# Nanobody design against a pyridoxamine 5'-phosphate oxidase family protein

Target, from an Anaerolineae bacterium: MASLTTLESLLARFAAAECSWISSVRPDGRVHSVPVWHVWTNGRAYIVTKDNAVKVGNIASNPNVVVALPDPFDPFIIEGVALLKQTISPEVAGFFKVKYDWDPANDTDYSTLIEIRVNKVLAWGKHGDGRWTAADIAGLYAS

Starting nanobody: DVQLVESGGGLVQPGGSLRLSCAASESTFSGYLVAWYRQGPGEQRELVAVIGTRGNTLYADSVKGRFTISRDNAKNMVYLLMSNLRPEDTAVYYCNRLGGAPWGQGTQVTVSS

Predicted starting complex, target first:
Amino acid sequence: MASLTTLESLLARFAAAECSWISSVRPDGRVHSVPVWHVWTNGRAYIVTKDNAVKVGNIASNPNVVVALPDPFDPFIIEGVALLKQTISPEVAGFFKVKYDWDPANDTDYSTLIEIRVNKVLAWGKHGDGRWTAADIAGLYAS
Amino acid sequence: DVQLVESGGGLVQPGGSLRLSCAASESTFSGYLVAWYRQGPGEQRELVAVIGTRGNTLYADSVKGRFTISRDNAKNMVYLLMSNLRPEDTAVYYCNRLGGAPWGQGTQVTVSS
């Protein structure tokens, strides 16, 4: 079993990483994958996007998503379930502001929040190997 | 394995100042977002301040204007300058990489007249 210390270190790297790729499934079953900005806080990943983005329509019909860091030689992959929201809490907006110097609450073009609950984390790179479950994530954020 | 160790706490009178330090054992500390948290007796741990890799900052409303988070990447240090301290600031203060754990021992700040 992979250690929770390794998971914690990998999540800190994910929180700091500039961008990630989100994959979603179109209504006809074809895959869609695009780069995004993301934040990580309180055991969840957050993405802000335009209301008319293809991934918004995809998630509305099939909430399963994958979020992955871009380096294939140091893989970090989140499998999860996405929830669409039309409001961005001040806390989440603050994390985008600190990370990217950008406040999504003040950008009318980017009004859809994607909140991702993690089902699984996979990694097998130089920063750690493992497979972790939703229970492992919950255990980290229970205290 | 990255360790962040808190120091600089103590007993101070209301209106006083303290500077907390967060020392990192790893040379790649500059690539992480770092946060200060605090936990008072019987309370849940709360976020106090965050500093980004580019130096952008975020503060809890309760400390905005009184506390300043900063970083010195060359020394692998993050600081929390606390000014105009009040009894409600009494807590154990922890630093951590945002998104990371485990928690260290923290450093006790006690504000008492």

The site spans two helical stretches of the target. Binder Y32 (CDR1) and R97 (CDR3) lie against the first, around target A12. Binder V50, N56 and L58 (CDR2) and L98 (CDR3) cover the second, around target F95 and V98. Binder R54 forms a salt bridge with target E18.

Numbering is sequential along each chain, and substitutions are always in the binder. The baseline is the best design so far. All structures and binding effects here are computed, not measured.

## 1. G31→I, L33→V, L58→I

This variant is predicted to impair binding severely. Originally, CDR1 residues G31 and L33 graze target A16, while L58 rests on target G94 and V98. The new β-branched side chains may fit poorly, but no reliable pose emerges to show where.

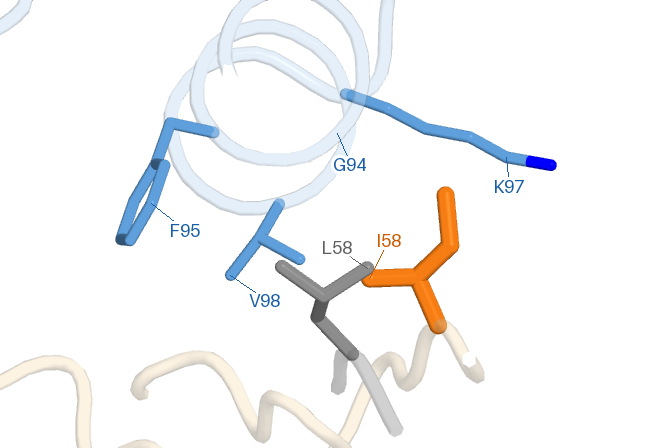
L58→I beside target G94, F95, K97 and V98, with the old side chain gray, the new one orange and target residues blue. The close-ups each come from a single predicted structure, whose polar contacts are dashed; the text goes by what most predictions agree on, which may be fewer bonds.

## 2. N56→I

Predicted binding is essentially unchanged. Isoleucine gives up asparagine's hydrogen bond to the target V98 backbone, but keeps the packing on V98 and D101 and reaches K97. Binder R54 also gains a hydrogen bond to the target Y100 backbone. The gains and the loss seem to cancel, and N56 stays.

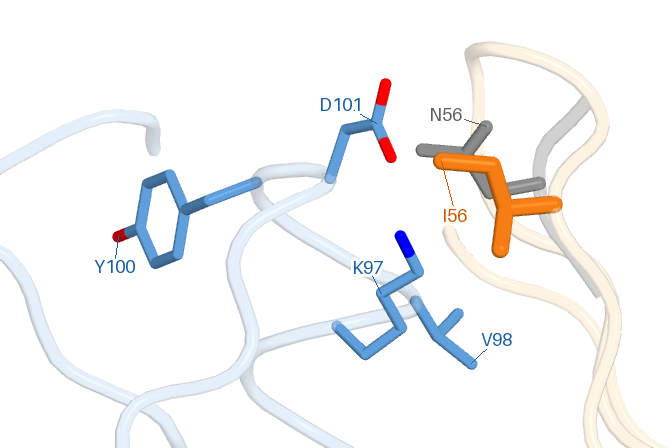
N56→I near target K97, V98, Y100 and D101.

## 3. G31→L, G52→K, G99→D

Together these are predicted to impair binding sharply. In the baseline, G31 and G52 only brush the target, and the backbone of G99 in CDR3 hydrogen-bonds to target Y141. The variant cannot be placed with confidence. Replacing glycines adds bulk and restricts the backbone, and either effect could be responsible.

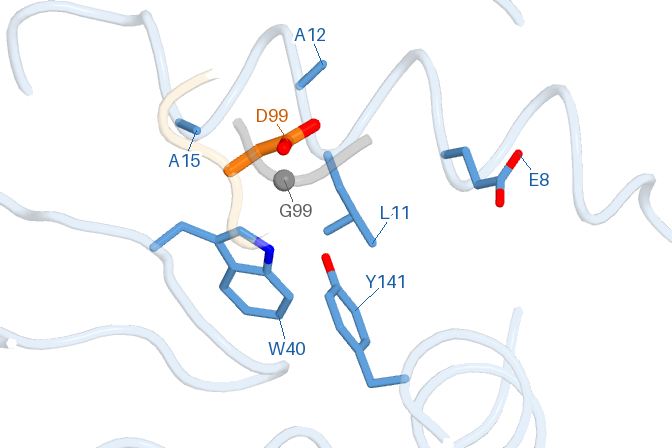
G99→D among target E8, L11, A12, W40 and Y141.

## 4. L98→H

Histidine here is predicted to improve binding greatly. Leucine packs only on target F95. Histidine keeps that contact, adds packing on T41 and hydrogen-bonds to the backbone of W40, while binder L47 and V50 also settle onto F95. The imidazole ring probably suits a spot where an aromatic side chain adjoins an available backbone group. L98→H enters the baseline.

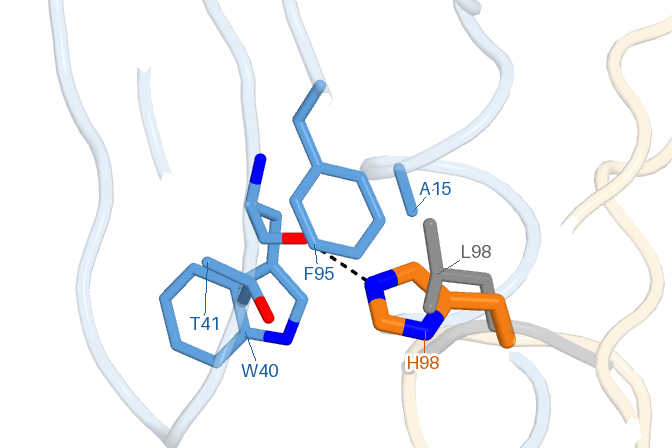
L98→H beside target W40, T41 and F95.

## 5. F29→L

The substitution is predicted to impair binding. Neither residue makes steady contact with the target, yet binder L33 gains packing on target A16 and binder N56 loses it on target D101. Phenylalanine may support the shape of CDR1, so the effect is probably indirect.

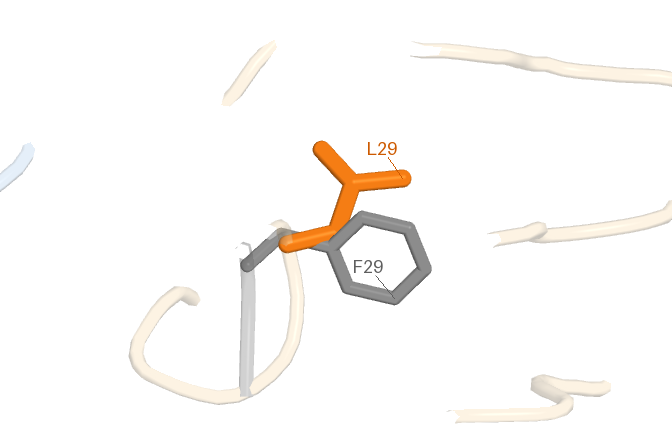
F29→L, with no target residue close enough to draw.

## 6. Y32→F, G52→M, N56→D

The combination is predicted to impair binding badly and yields no trustworthy pose. It removes the hydroxyl from Y32, which lies on target A12 and R13, and adds bulk near target V98. It also puts a negative charge where N56 meets target D101. Repulsion is plausible but not isolated.

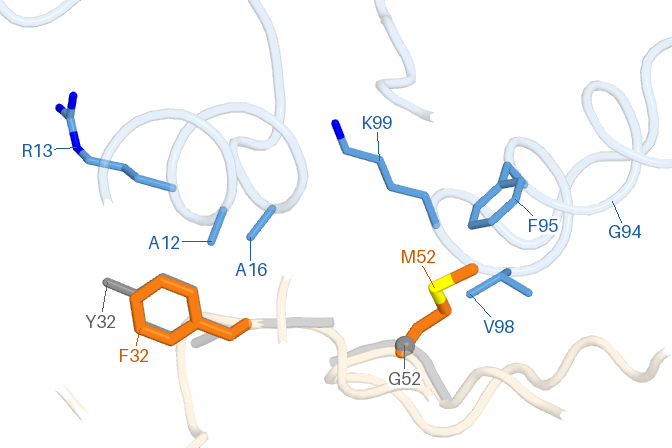
Y32→F and G52→M laid onto the earlier pose, near target A12, R13, F95 and V98.

## 7. V50→Y, H98→F, A101→Y

A large loss of binding is predicted, with no dependable placement. Binder V50 and H98 both pack on target F95, while A101 skims target E8. Phenylalanine cannot make histidine's side-chain hydrogen bond, and the tyrosines may crowd the interface.

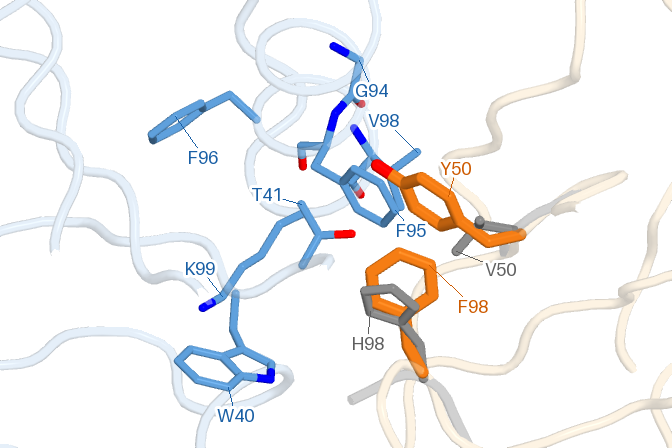
H98→F and V50→Y laid onto the earlier pose, near target W40, T41, F95 and V98.

## 8. N56→L, G99→S, G100→M

These changes are predicted to impair binding heavily, leaving the pose uncertain. Leucine cannot keep N56's hydrogen bond, although that loss was tolerated in trial 2. Suspicion therefore leans toward the CDR3 glycines: the G99 backbone bonds to target W40 and Y141, and G100 sits lightly against target E8, A12 and Y141.

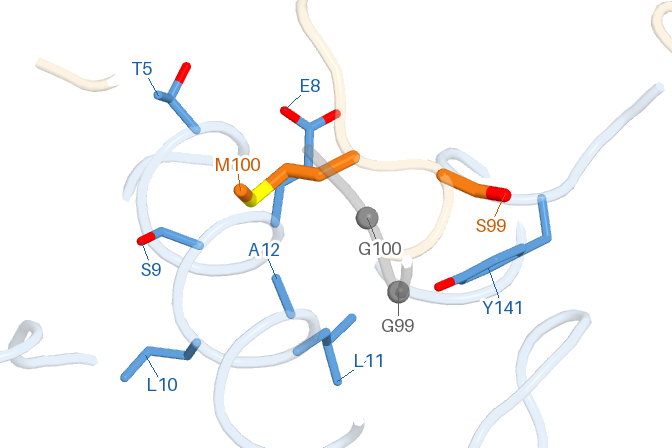
G99→S and G100→M laid onto the earlier pose, near target E8, L11, A12 and Y141.

## 9. L58→F, H98→N, G100→E

Predicted binding falls steeply, and no convincing complex forms. Baseline L58 and H98 both touch target F95. Asparagine can hydrogen-bond but lacks histidine's ring, phenylalanine is bulkier than leucine, and glutamate would bring like charge near target E8. Their shares of the loss are unknown.

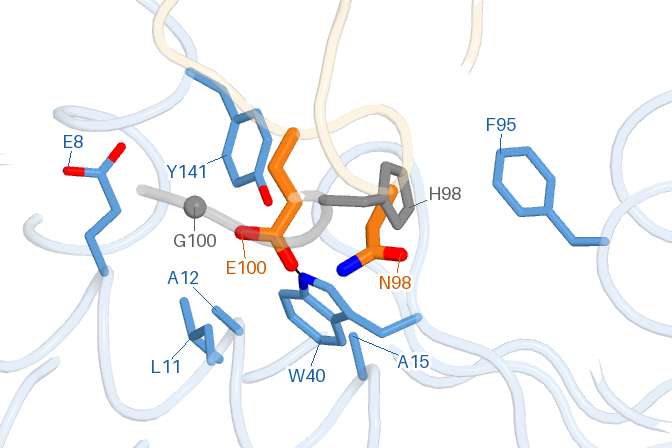
H98→N and G100→E near target E8, A12, W40, F95 and Y141.

## 10. I51→L, L58→I, G99→T

This set is predicted to impair binding strongly. Threonine hydrogen-bonds to target E8 and packs on L11 and A12, and binder R97 gains a salt bridge with E8. However, position 99 loses its backbone bond to target W40, binder H98 leaves target T41, and I58 misses target F95. Position 51 remains marginal. The new contacts apparently fail to replace those around W40 and F95.

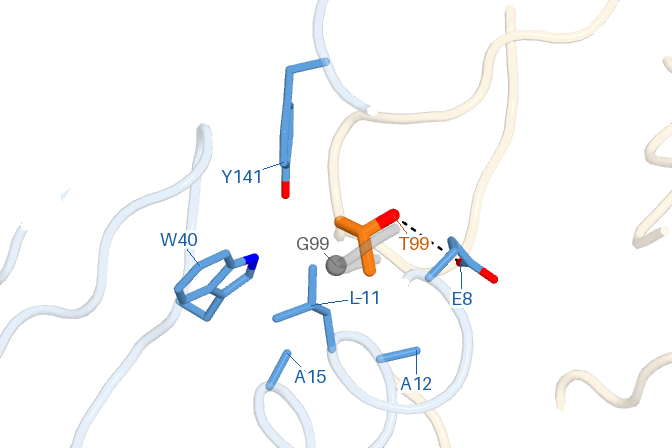
G99→T among target E8, L11, A12, W40 and Y141.

## 11. L58→F

On its own, this change is predicted to impair binding. Leucine spans target G94, F95 and V98, whereas phenylalanine keeps only G94, although binder L47 picks up target E91. The flat, rigid ring seems to fit this helix surface less well than leucine.

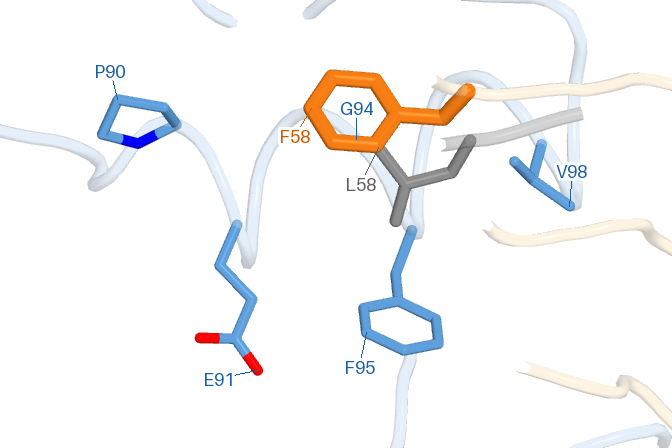
L58→F beside target E91, G94, F95 and V98.

## 12. V34→M, N56→I, A101→G

The trio is predicted to improve binding. I56 again trades a hydrogen bond for packing that extends to target K97. M34 in CDR1, like valine, makes no steady target contact, and G101 lightly touches target S9 as well as E8. Binder R54 loses its salt bridge with target E18. The contacts do not clearly explain the gain, and N56→I alone was neutral on an earlier baseline. All three substitutions carry forward.

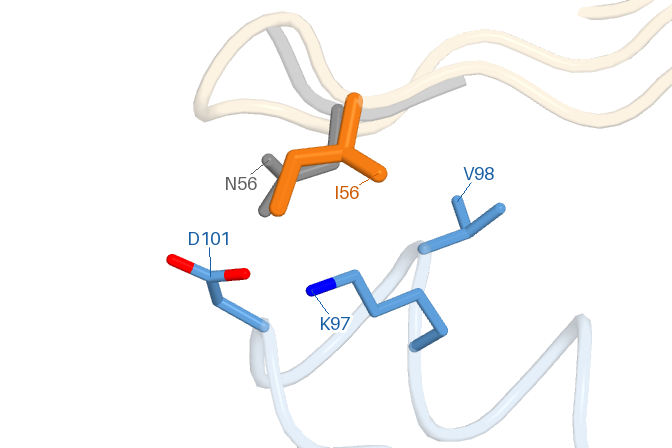
N56→I against target K97, V98 and D101.

## 13. Y32→F

This leaves predicted binding about level. Both rings pack on target A12 and R13, suggesting that the hydroxyl contributes little and that the loss in trial 6 came mainly from the other substitutions. The baseline keeps Y32.

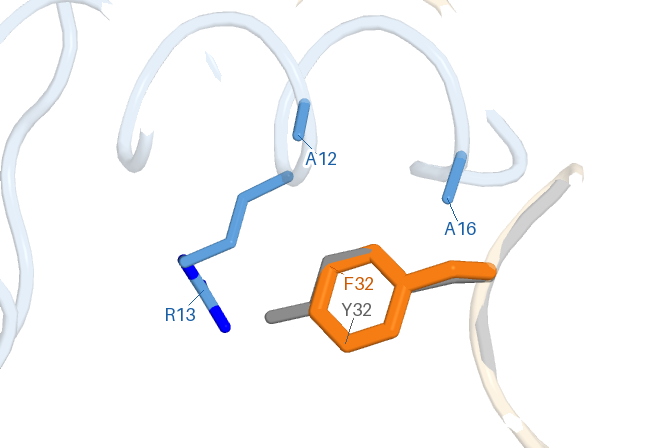
Y32→F beside target A12, R13 and A16.

## 14. Y32→G, G99→P, G101→H

The variant is predicted to impair binding drastically, and its position is unresolved. Glycine removes the ring lying on target A12 and R13. Proline stiffens CDR3 and has no backbone NH, at the position that bonds to target Y141. Histidine adds bulk near target E8 and S9. Any of these could contribute.

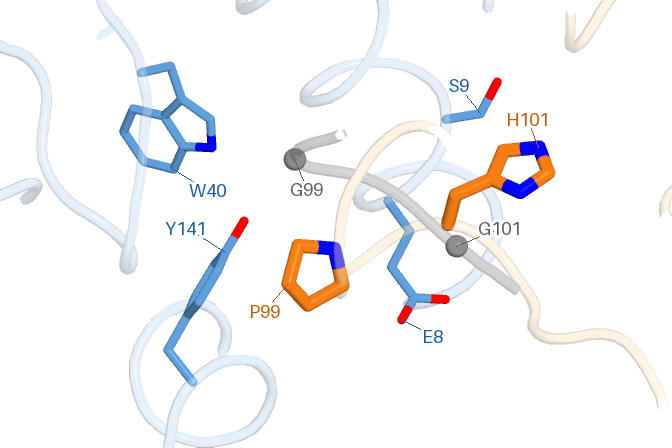
G99→P and G101→H laid onto the earlier pose, near target E8, S9, W40 and Y141.

## 15. Y32→G, L33→F, L58→V

Here the substitutions are predicted to impair binding greatly. The pose shifts, and position 32 loses its contact with target A12 and R13. F33 now packs on target F95, but binder H98 and V58 no longer do, with V58 reaching target K97 instead. The rearranged packing appears to be a poor substitute.

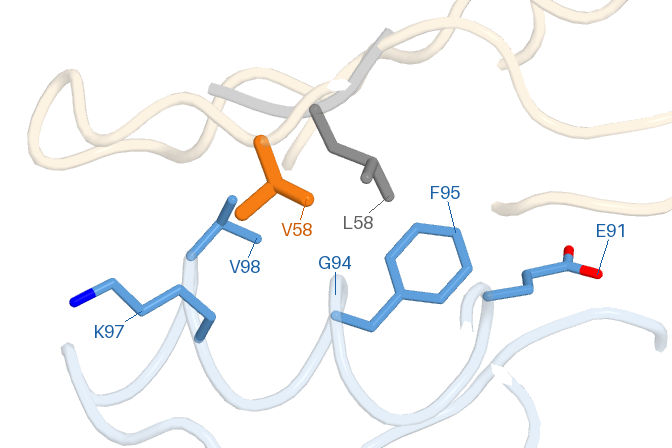
L58→V near target G94, F95, K97 and V98.

## 16. G99→M

Methionine alone is predicted to impair binding severely. The backbone hydrogen bond to target Y141 gives way to one with the target N42 backbone. Together with the other replacements tried here, this suggests that glycine's small size or flexibility lets CDR3 seat properly.

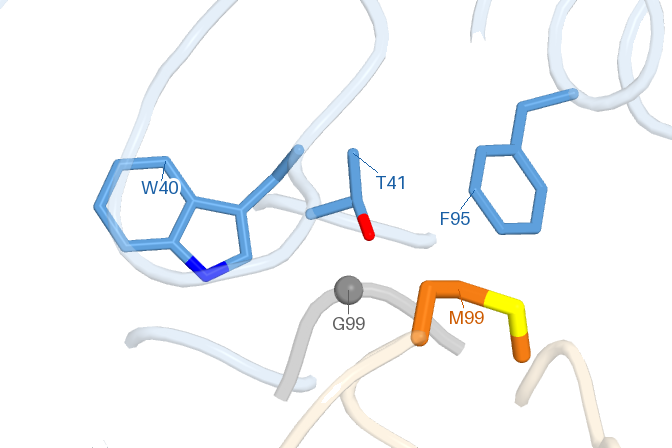
G99→M with the old binder laid onto the new pose, near target W40, T41 and F95.

## What the target wants from a binder

The best design comes from trial 12 and carries V34→M, N56→I, L98→H and A101→G. It is predicted to bind far better than the start, with moderate confidence in the modelled interface.

Final nanobody: DVQLVESGGGLVQPGGSLRLSCAASESTFSGYLMAWYRQGPGEQRELVAVIGTRGITLYADSVKGRFTISRDNAKNMVYLLMSNLRPEDTAVYYCNRHGGGPWGQGTQVTVSS

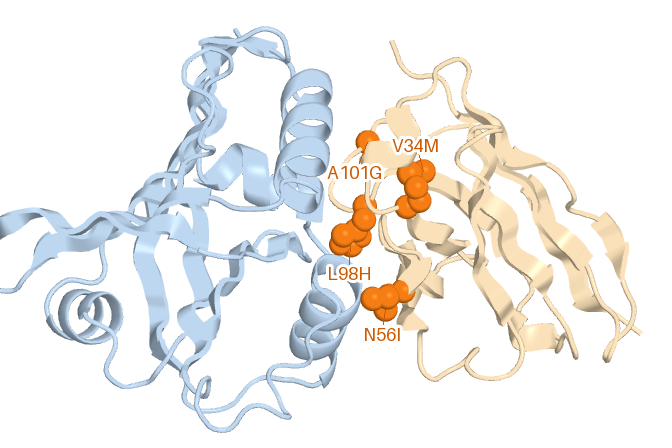
The final complex, with the target pale blue, the binder pale orange and the changed side chains as orange spheres.

The predictions favor surrounding target F95 with binder L47, V50, L58 and H98. Position 98 does best with histidine, which combines ring packing with a hydrogen bond to target W40 or, in the final design, T41. Leucine is the best residue tried at 58, covering target G94, F95 and V98. Glycine is favored at 99, where the backbone bonds to target Y141.

There is more latitude elsewhere. Either tyrosine or phenylalanine at binder position 32 covers target A12 and R13, and either asparagine or isoleucine serves at 56. The salt bridge to target E18 appears dispensable.

The predictions argue against phenylalanine at binder position 58, leucine at 29 and any replacement tried at 99. Enlarging binder G31, G52 or G100 also looks risky, though those changes were tested only in combinations.